Researcher: This site on thioredoxin mixes exposed hydrophobic side chains with acidic residues, lysines and loop backbone. How can an antibody cover the greasy parts while satisfying their polar neighbours?

The target is: MKIVVYGTGCANCQALENNARKAVEELGVDAEIVKVKEMDKIFEAGITGTPGLGIDGEIKSMGRIPSADEIKKWINAKK

The starting antibody Fv is: VH: EVQLVQSGAEVKKPGASVKVSCKASGYTFTDYAMHWVRQAPGQGLEWIGGIQPRNGITIYRRKFQGRVTMTADTSTSTVYMELSSLRSEDTAVYYCARLSPGDRFYWGQGTLVTVSS VL: DVQVTQSPSSLSASVGDRVTITCRSSQSLTSDDGDVFLSWYLHKPGKAPQLLIYEASKRASGVPDRFSGSGSGTDFTLTISSLQPEDFATYYCMQSFDLFFTFGQGTKVEIK

Modeller: All the structures and binding changes here are computed, by a model that scores predicted interfaces, rather than measured. Numbering is sequential along each chain. Antibody residues are marked heavy or light, and all others belong to the target. Each variant is built on the best design so far and compared with it.

Researcher: What does heavy Gln52Lys + heavy Ile57Gln do?

Modeller: It is predicted to weaken binding, so the starting design stays. Originally, heavy Gln52 rests against Phe43 and Glu44, and heavy Ile57 against Gly46. Lysine might seem a natural partner for Glu44, but the variant has no reliable modelled placement, leaving its contacts unknown.

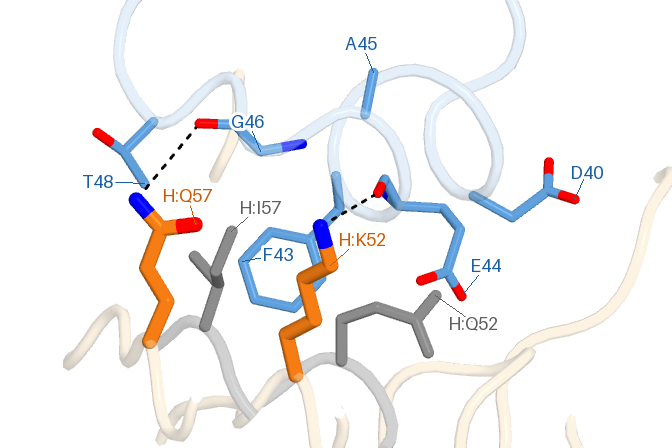
Heavy Gln52Lys + heavy Ile57Gln near Phe43, Glu44 and Gly46, with old side chains gray, new ones orange and target residues blue. In every panel, a dashed line is a polar contact in that particular model; the text goes by what most predictions agree on, which may be fewer bonds.

Researcher: And heavy Asn55Lys + heavy Gly102His?

Modeller: This variant is superior by the score, and both substitutions carry forward. The contacts don't explain why. Neither new residue holds steadily to the target, and hydrogen bonds disappear between heavy Asn55 and the Glu44 backbone, and between the heavy Ala33 backbone and Asp40.

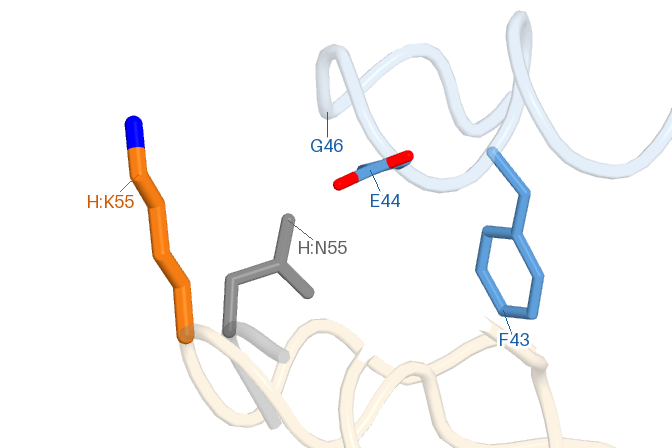
Heavy Asn55Lys beside target Phe43, Glu44 and Gly46.

Researcher: How about heavy Ile57Val + light Asp32His + light Leu99Gln?

Modeller: It is inferior by the score and is dropped. Light His32 keeps the backbone hydrogen bond with Gly9 but loses the aspartate's salt bridges to Lys35 and Lys37, although light Asp33 picks up Lys35. Light Gln99 trades packing against Ile42, Thr48 and Thr50 for hydrogen bonds to the Ile47 and Thr50 backbone. Heavy Val57 adds contact with Thr48. The lost charge and nonpolar contact may outweigh those gains.

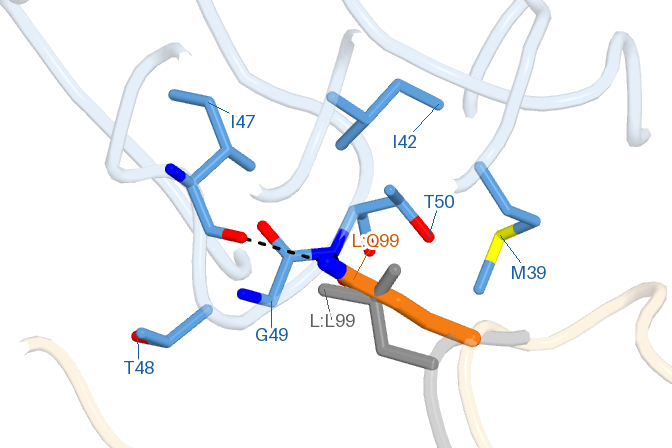
Light Leu99Gln among target Met39, Ile42, Ile47 and Thr50.

Researcher: What happens with heavy Ala33His + light Asp32Ser + light Phe97Asn?

Modeller: Predicted binding weakens sharply. The original residues touch Phe43, pair with the lysines and cover Thr8 through Cys10, respectively. No dependable complex emerges for the variant, so the blame can't be divided.

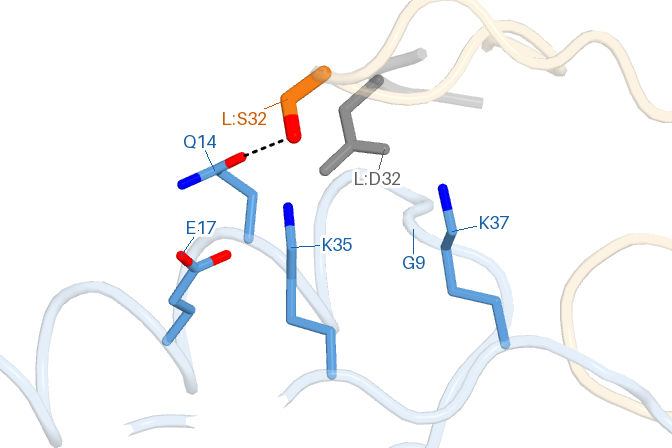
Light Asp32Ser with target Gly9, Lys35 and Lys37.

Researcher: And heavy Ile51Val + light Ser31Leu + light Leu99Thr?

Modeller: By the score, it is far inferior. Beforehand, heavy Ile51 only grazes Phe43, light Ser31 sits against Gly9, and light Leu99 spans Met39, Ile42, Thr48 and Thr50. Crowding at Gly9 or reduced hydrophobic coverage could be responsible, but the new arrangement is too uncertain to tell.

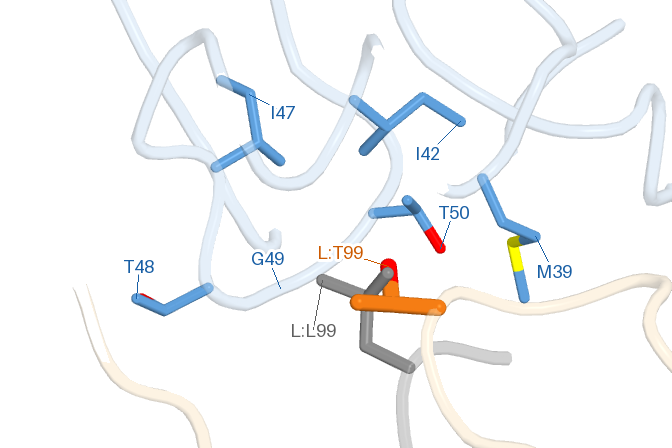
Light Leu99Thr facing target Met39, Ile42, Thr48 and Thr50.

Researcher: What about heavy Thr58Met + heavy Ile59Ser + light Asp33Asn?

Modeller: That is predicted to weaken binding greatly. Heavy Thr58 is peripheral, but heavy Ile59 lies against Phe43 and Thr48, and light Asp33 forms a salt bridge with Lys37. Removing nonpolar bulk and a negative charge plausibly hurts, though there is no trustworthy structure to confirm it.

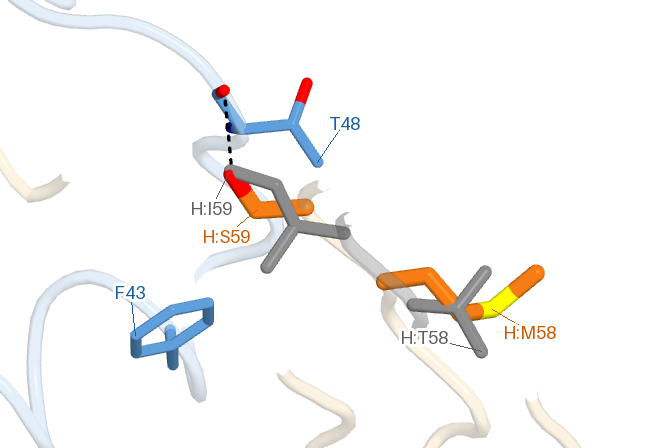
Heavy Thr58Met + heavy Ile59Ser near target Phe43 and Thr48.

Researcher: How does heavy Tyr32His + heavy Ala33Ser fare?

Modeller: It is predicted to strengthen binding and becomes the best design so far. Heavy Tyr32 merely brushes Asp40, whereas histidine hydrogen-bonds to it. Heavy Ser33 touches Phe43 less than alanine does, but heavy His35 and light Leu99 now meet that ring, and heavy Leu99 meets Met39. Heavy Ile57 loses Phe43, and light Phe97 loses Gly9. Both the new donor for the carboxylate and the repacking may contribute.

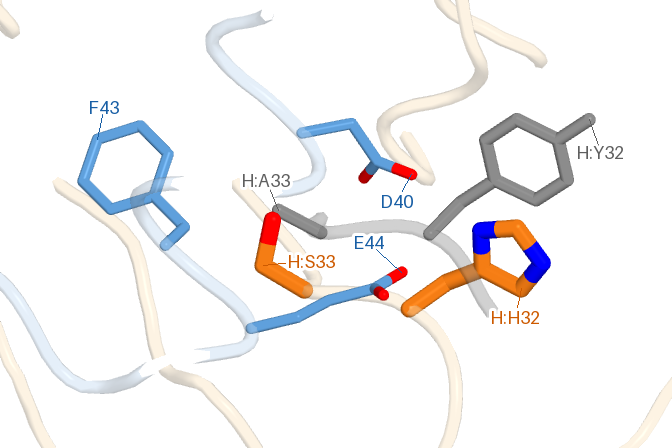
Heavy Tyr32His + heavy Ala33Ser beside target Asp40, Phe43 and Glu44.

Researcher: And light Asp32Ser + light Asp35Tyr + light Phe101Ile?

Modeller: The combination is inferior by the score and isn't kept. Light Ser32 gives up the lysine salt bridges and the Gly9 hydrogen bond. Light Ile101 retains Met39 but loses Phe43, while light Leu99 shifts from both to Ile42. Light Tyr35 makes fuller contact with Lys37 than aspartate does, apparently without compensating.

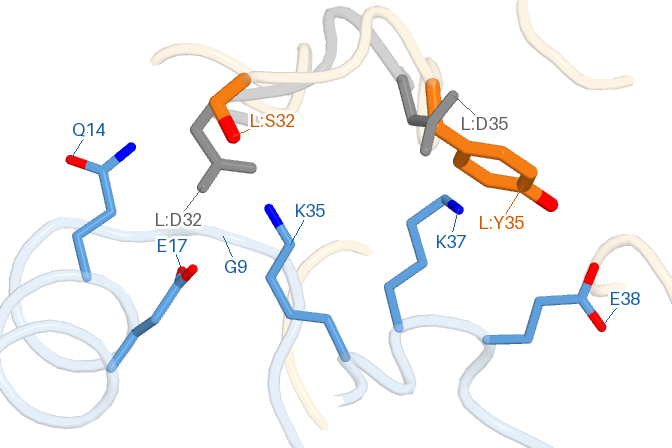
Light Asp32Ser + light Asp35Tyr near target Gly9, Lys35 and Lys37.

Researcher: What comes of heavy Pro101Ser + heavy His102Lys?

Modeller: Predicted binding is essentially unchanged, so the best design so far stands. Heavy Pro101 skims Glu38 and Asp40, heavy His102 skims Glu38, and neither replacement makes a lasting contact. Packing shifts elsewhere, with gains and a loss, but these side chains seem to contribute little here.

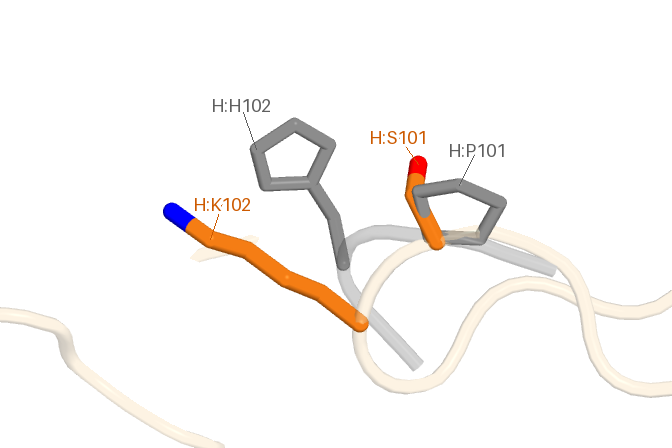
Heavy Pro101Ser + heavy His102Lys, with the old binder overlaid on the new pose and no target residue near enough to draw.

Researcher: What about heavy Pro53Ile + heavy Ser100Gly + light Phe97Tyr?

Modeller: It is far superior by the score, and all three substitutions are kept. Their own contacts hardly explain so large a gain. Heavy position 53 still lacks a steady contact, heavy position 100 still grazes Asp40, and light Tyr97 preserves the packing against Thr8 and Cys10 and the backbone hydrogen bond to Thr8. However, heavy Gln52 gains a hydrogen bond to the Glu44 backbone. Removing proline and adding glycine might let the loops settle differently, but no single substitution can take the credit.

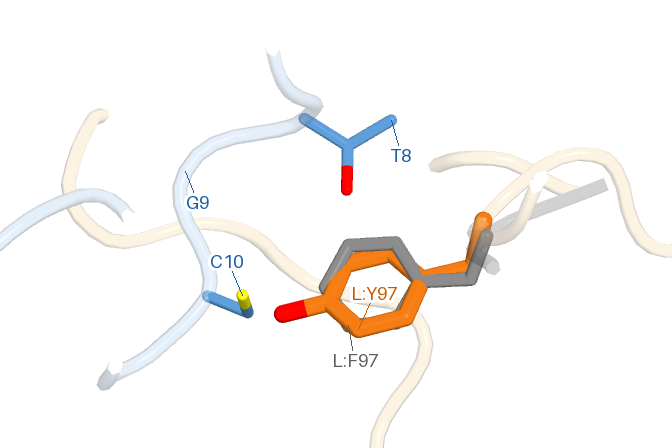
Light Phe97Tyr alongside target Thr8, Gly9 and Cys10.

Researcher: And heavy Asp31Gly + light Leu99Gln?

Modeller: This pair is predicted to weaken binding and is set aside. Heavy Gly31 loses a faint contact with Asp40. Light Gln99 keeps most of leucine's packing and adds hydrogen bonds to the backbone of Ile47, Gly49 and Thr50. Burying an amide means stripping away its water, a cost those bonds may not repay, though the glycine could also be responsible.

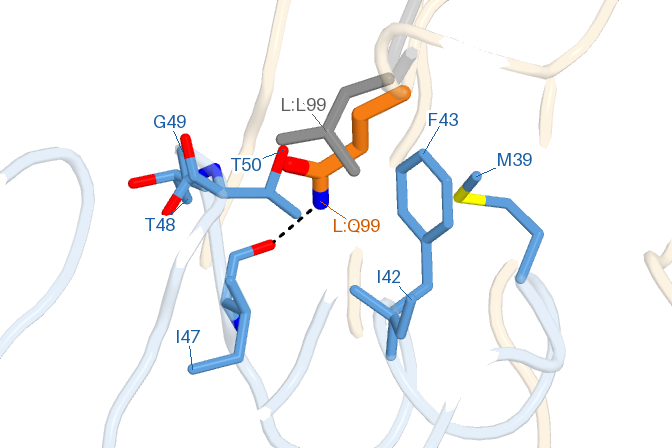
Light Leu99Gln with target Met39, Phe43 and Ile47 through Thr50.

Researcher: What does heavy Gln52Trp + heavy Leu99Val do?

Modeller: It comes out far inferior by the score. Heavy Trp52 lies against Asp40, Phe43 and Glu44 and hydrogen-bonds to Glu44, which also gains a salt bridge from heavy Lys55. But heavy Val99 loses leucine's hold on Met39, Asp40 and Phe43. Heavy His32 also releases Asp40, and heavy Ser33 and heavy His35 leave Phe43. Valine may be too short, or tryptophan may displace its neighbours.

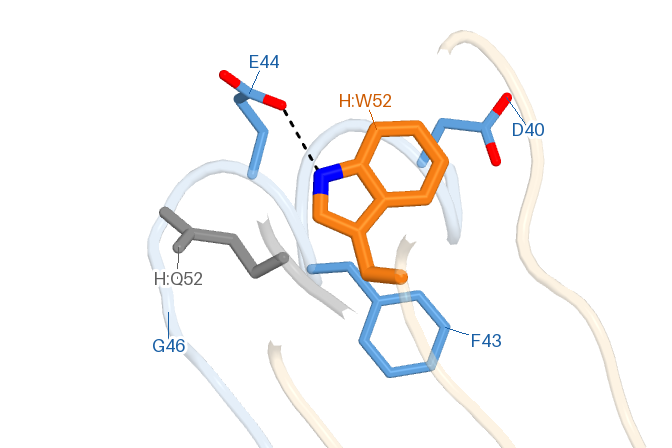
Heavy Gln52Trp near target Asp40, Phe43 and Glu44.

Researcher: How about heavy Thr30His + heavy His32Phe + heavy Gly100His?

Modeller: Binding is predicted to weaken substantially. Phenylalanine's ring has no donor to maintain the hydrogen bond from heavy His32 to Asp40. Heavy positions 30 and 100 remain marginal contacts. Although heavy Asp103 gains a bond to the Asp40 backbone, light Ser31 loses Gly9 and Lys37, and light Asp32 loses its Gly9 hydrogen bond, suggesting a shift across the interface.

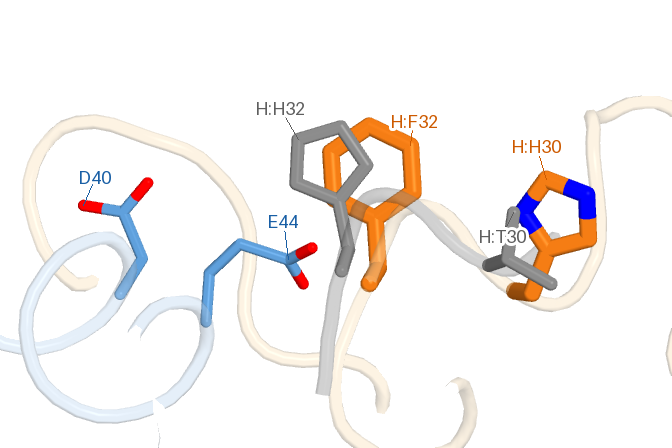
Heavy Thr30His + heavy His32Phe beside target Asp40 and Glu44.

Researcher: And heavy Ser33His + light Ser31Gln?

Modeller: That variant is markedly inferior by the score. Heavy Ser33 nestles against Phe43, while light Ser31 touches Gly9 and hydrogen-bonds to Lys37. Larger side chains may not fit these spots, but the variant can't be placed reliably enough to check.

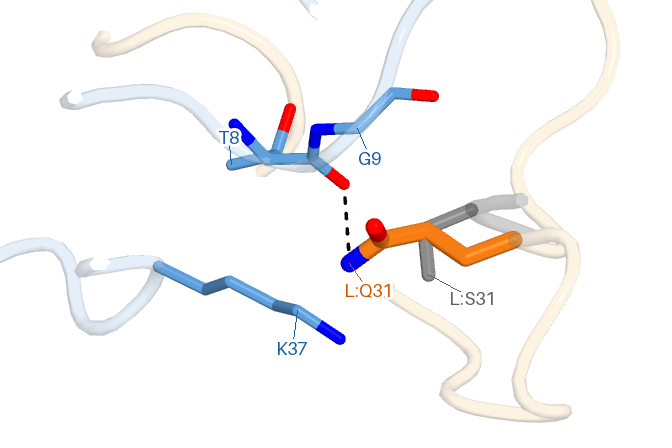
Light Ser31Gln near target Thr8, Gly9 and Lys37.

Researcher: What happens with heavy His102Ser + light Phe37Asn?

Modeller: A large weakening of binding is predicted. In the best design so far, heavy His102 hydrogen-bonds through its backbone to Glu38, and light Phe37 covers Thr8. Both dwindle to glancing contacts, although light Leu99 gains Ile47. Asparagine probably can't replace the ring's broad surface, and serine may alter the heavy loop's position.

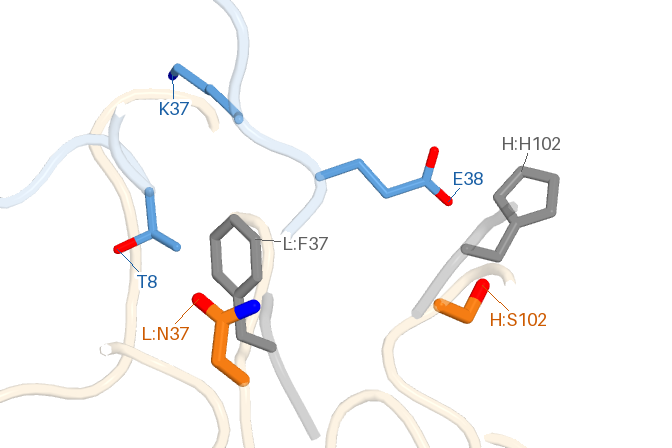
Heavy His102Ser + light Phe37Asn with target Thr8, Lys37 and Glu38.

Researcher: What about heavy Leu99Val + light Ser31Met?

Modeller: By the score, it is greatly inferior. Valine again loses Met39 and Phe43, and heavy Asp103 also lets go of Met39. Light Met31 leans on Thr8 instead of Gly9 and Lys37, and light Asp32 loses its backbone bond with Gly9. This fits a need for reach at heavy 99 and compactness at light 31, though neither substitution appears alone.

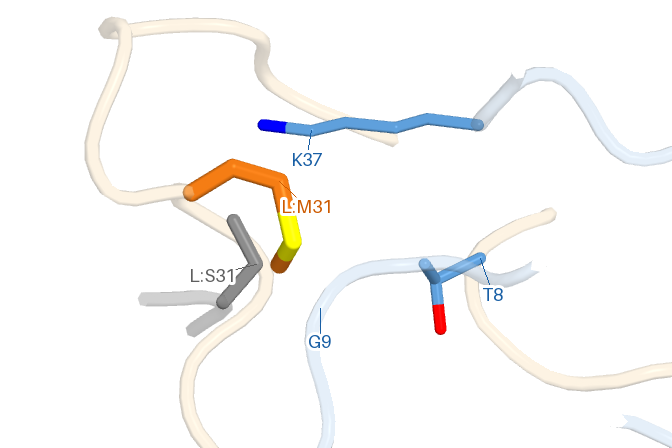
Light Ser31Met beside target Thr8, Gly9 and Lys37.

Researcher: And heavy Arg54Gly + light Asp98Phe?

Modeller: It is predicted to weaken binding severely. Glycine removes the salt bridge between heavy Arg54 and Glu44, while light Phe98, like the aspartate, scarcely reaches Met39. Light Tyr97 gains a hydrogen bond to the Cys10 backbone, but the lost charge pair plausibly matters more.

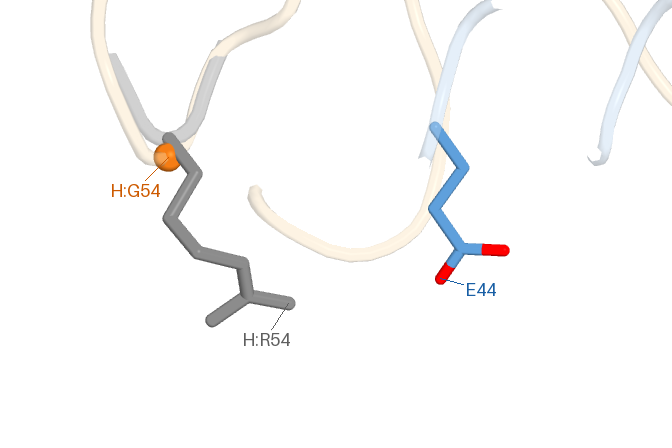
Heavy Arg54Gly opposite target Glu44.

Researcher: Which design is best overall?

Modeller: The one combining heavy Tyr32His + heavy Ala33Ser + heavy Pro53Ile + heavy Asn55Lys + heavy Ser100Gly + heavy Gly102His + light Phe97Tyr. It is far superior to the start by the score, and its interface is confidently predicted.

Its sequence is: VH: EVQLVQSGAEVKKPGASVKVSCKASGYTFTDHSMHWVRQAPGQGLEWIGGIQIRKGITIYRRKFQGRVTMTADTSTSTVYMELSSLRSEDTAVYYCARLGPHDRFYWGQGTLVTVSS VL: DVQVTQSPSSLSASVGDRVTITCRSSQSLTSDDGDVFLSWYLHKPGKAPQLLIYEASKRASGVPDRFSGSGSGTDFTLTISSLQPEDFATYYCMQSYDLFFTFGQGTKVEIK

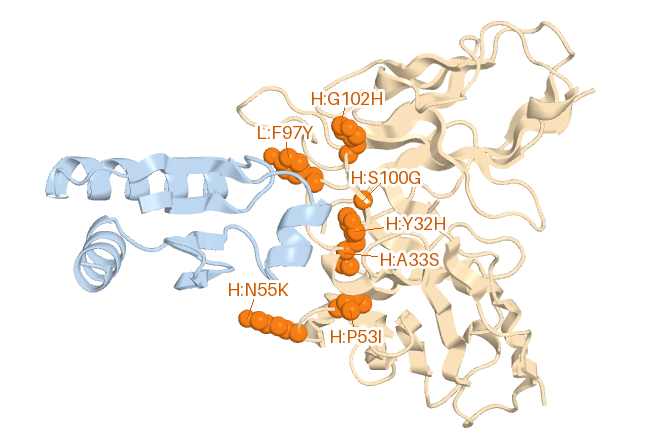
The whole final complex, with the target pale blue, the binder pale orange and side chains that differ from the start as orange spheres.

Researcher: So what does this target want from a binder?

Modeller: Because the substitutions come in groups, individual preferences are inferences. The predictions favor a hydrophobic centre, with heavy Leu99, light Leu99 and light Phe101 covering Met39 and Phe43, and heavy Ile59 against Phe43 and Thr48. Aromatic rings at light 37 and light 97 cover Thr8.

Around that centre, they favor matched polar partners: heavy His32 for Asp40, heavy Gln52 and heavy Arg54 for Glu44, and the acidic cluster of light Asp32, light Asp33 and light Asp35 for the Lys35 and Lys37 patch. Small residues such as serine suit heavy 33 and light 31. Heavy Ile53, heavy Gly100 and light Tyr97 are best kept as a set.

The predictions disfavor enlarging those serines, shortening the central leucines or making them polar, and removing charges that form salt bridges. Extra hydrogen bonds alone don't ensure stronger predicted binding, especially when they come at the expense of hydrophobic coverage.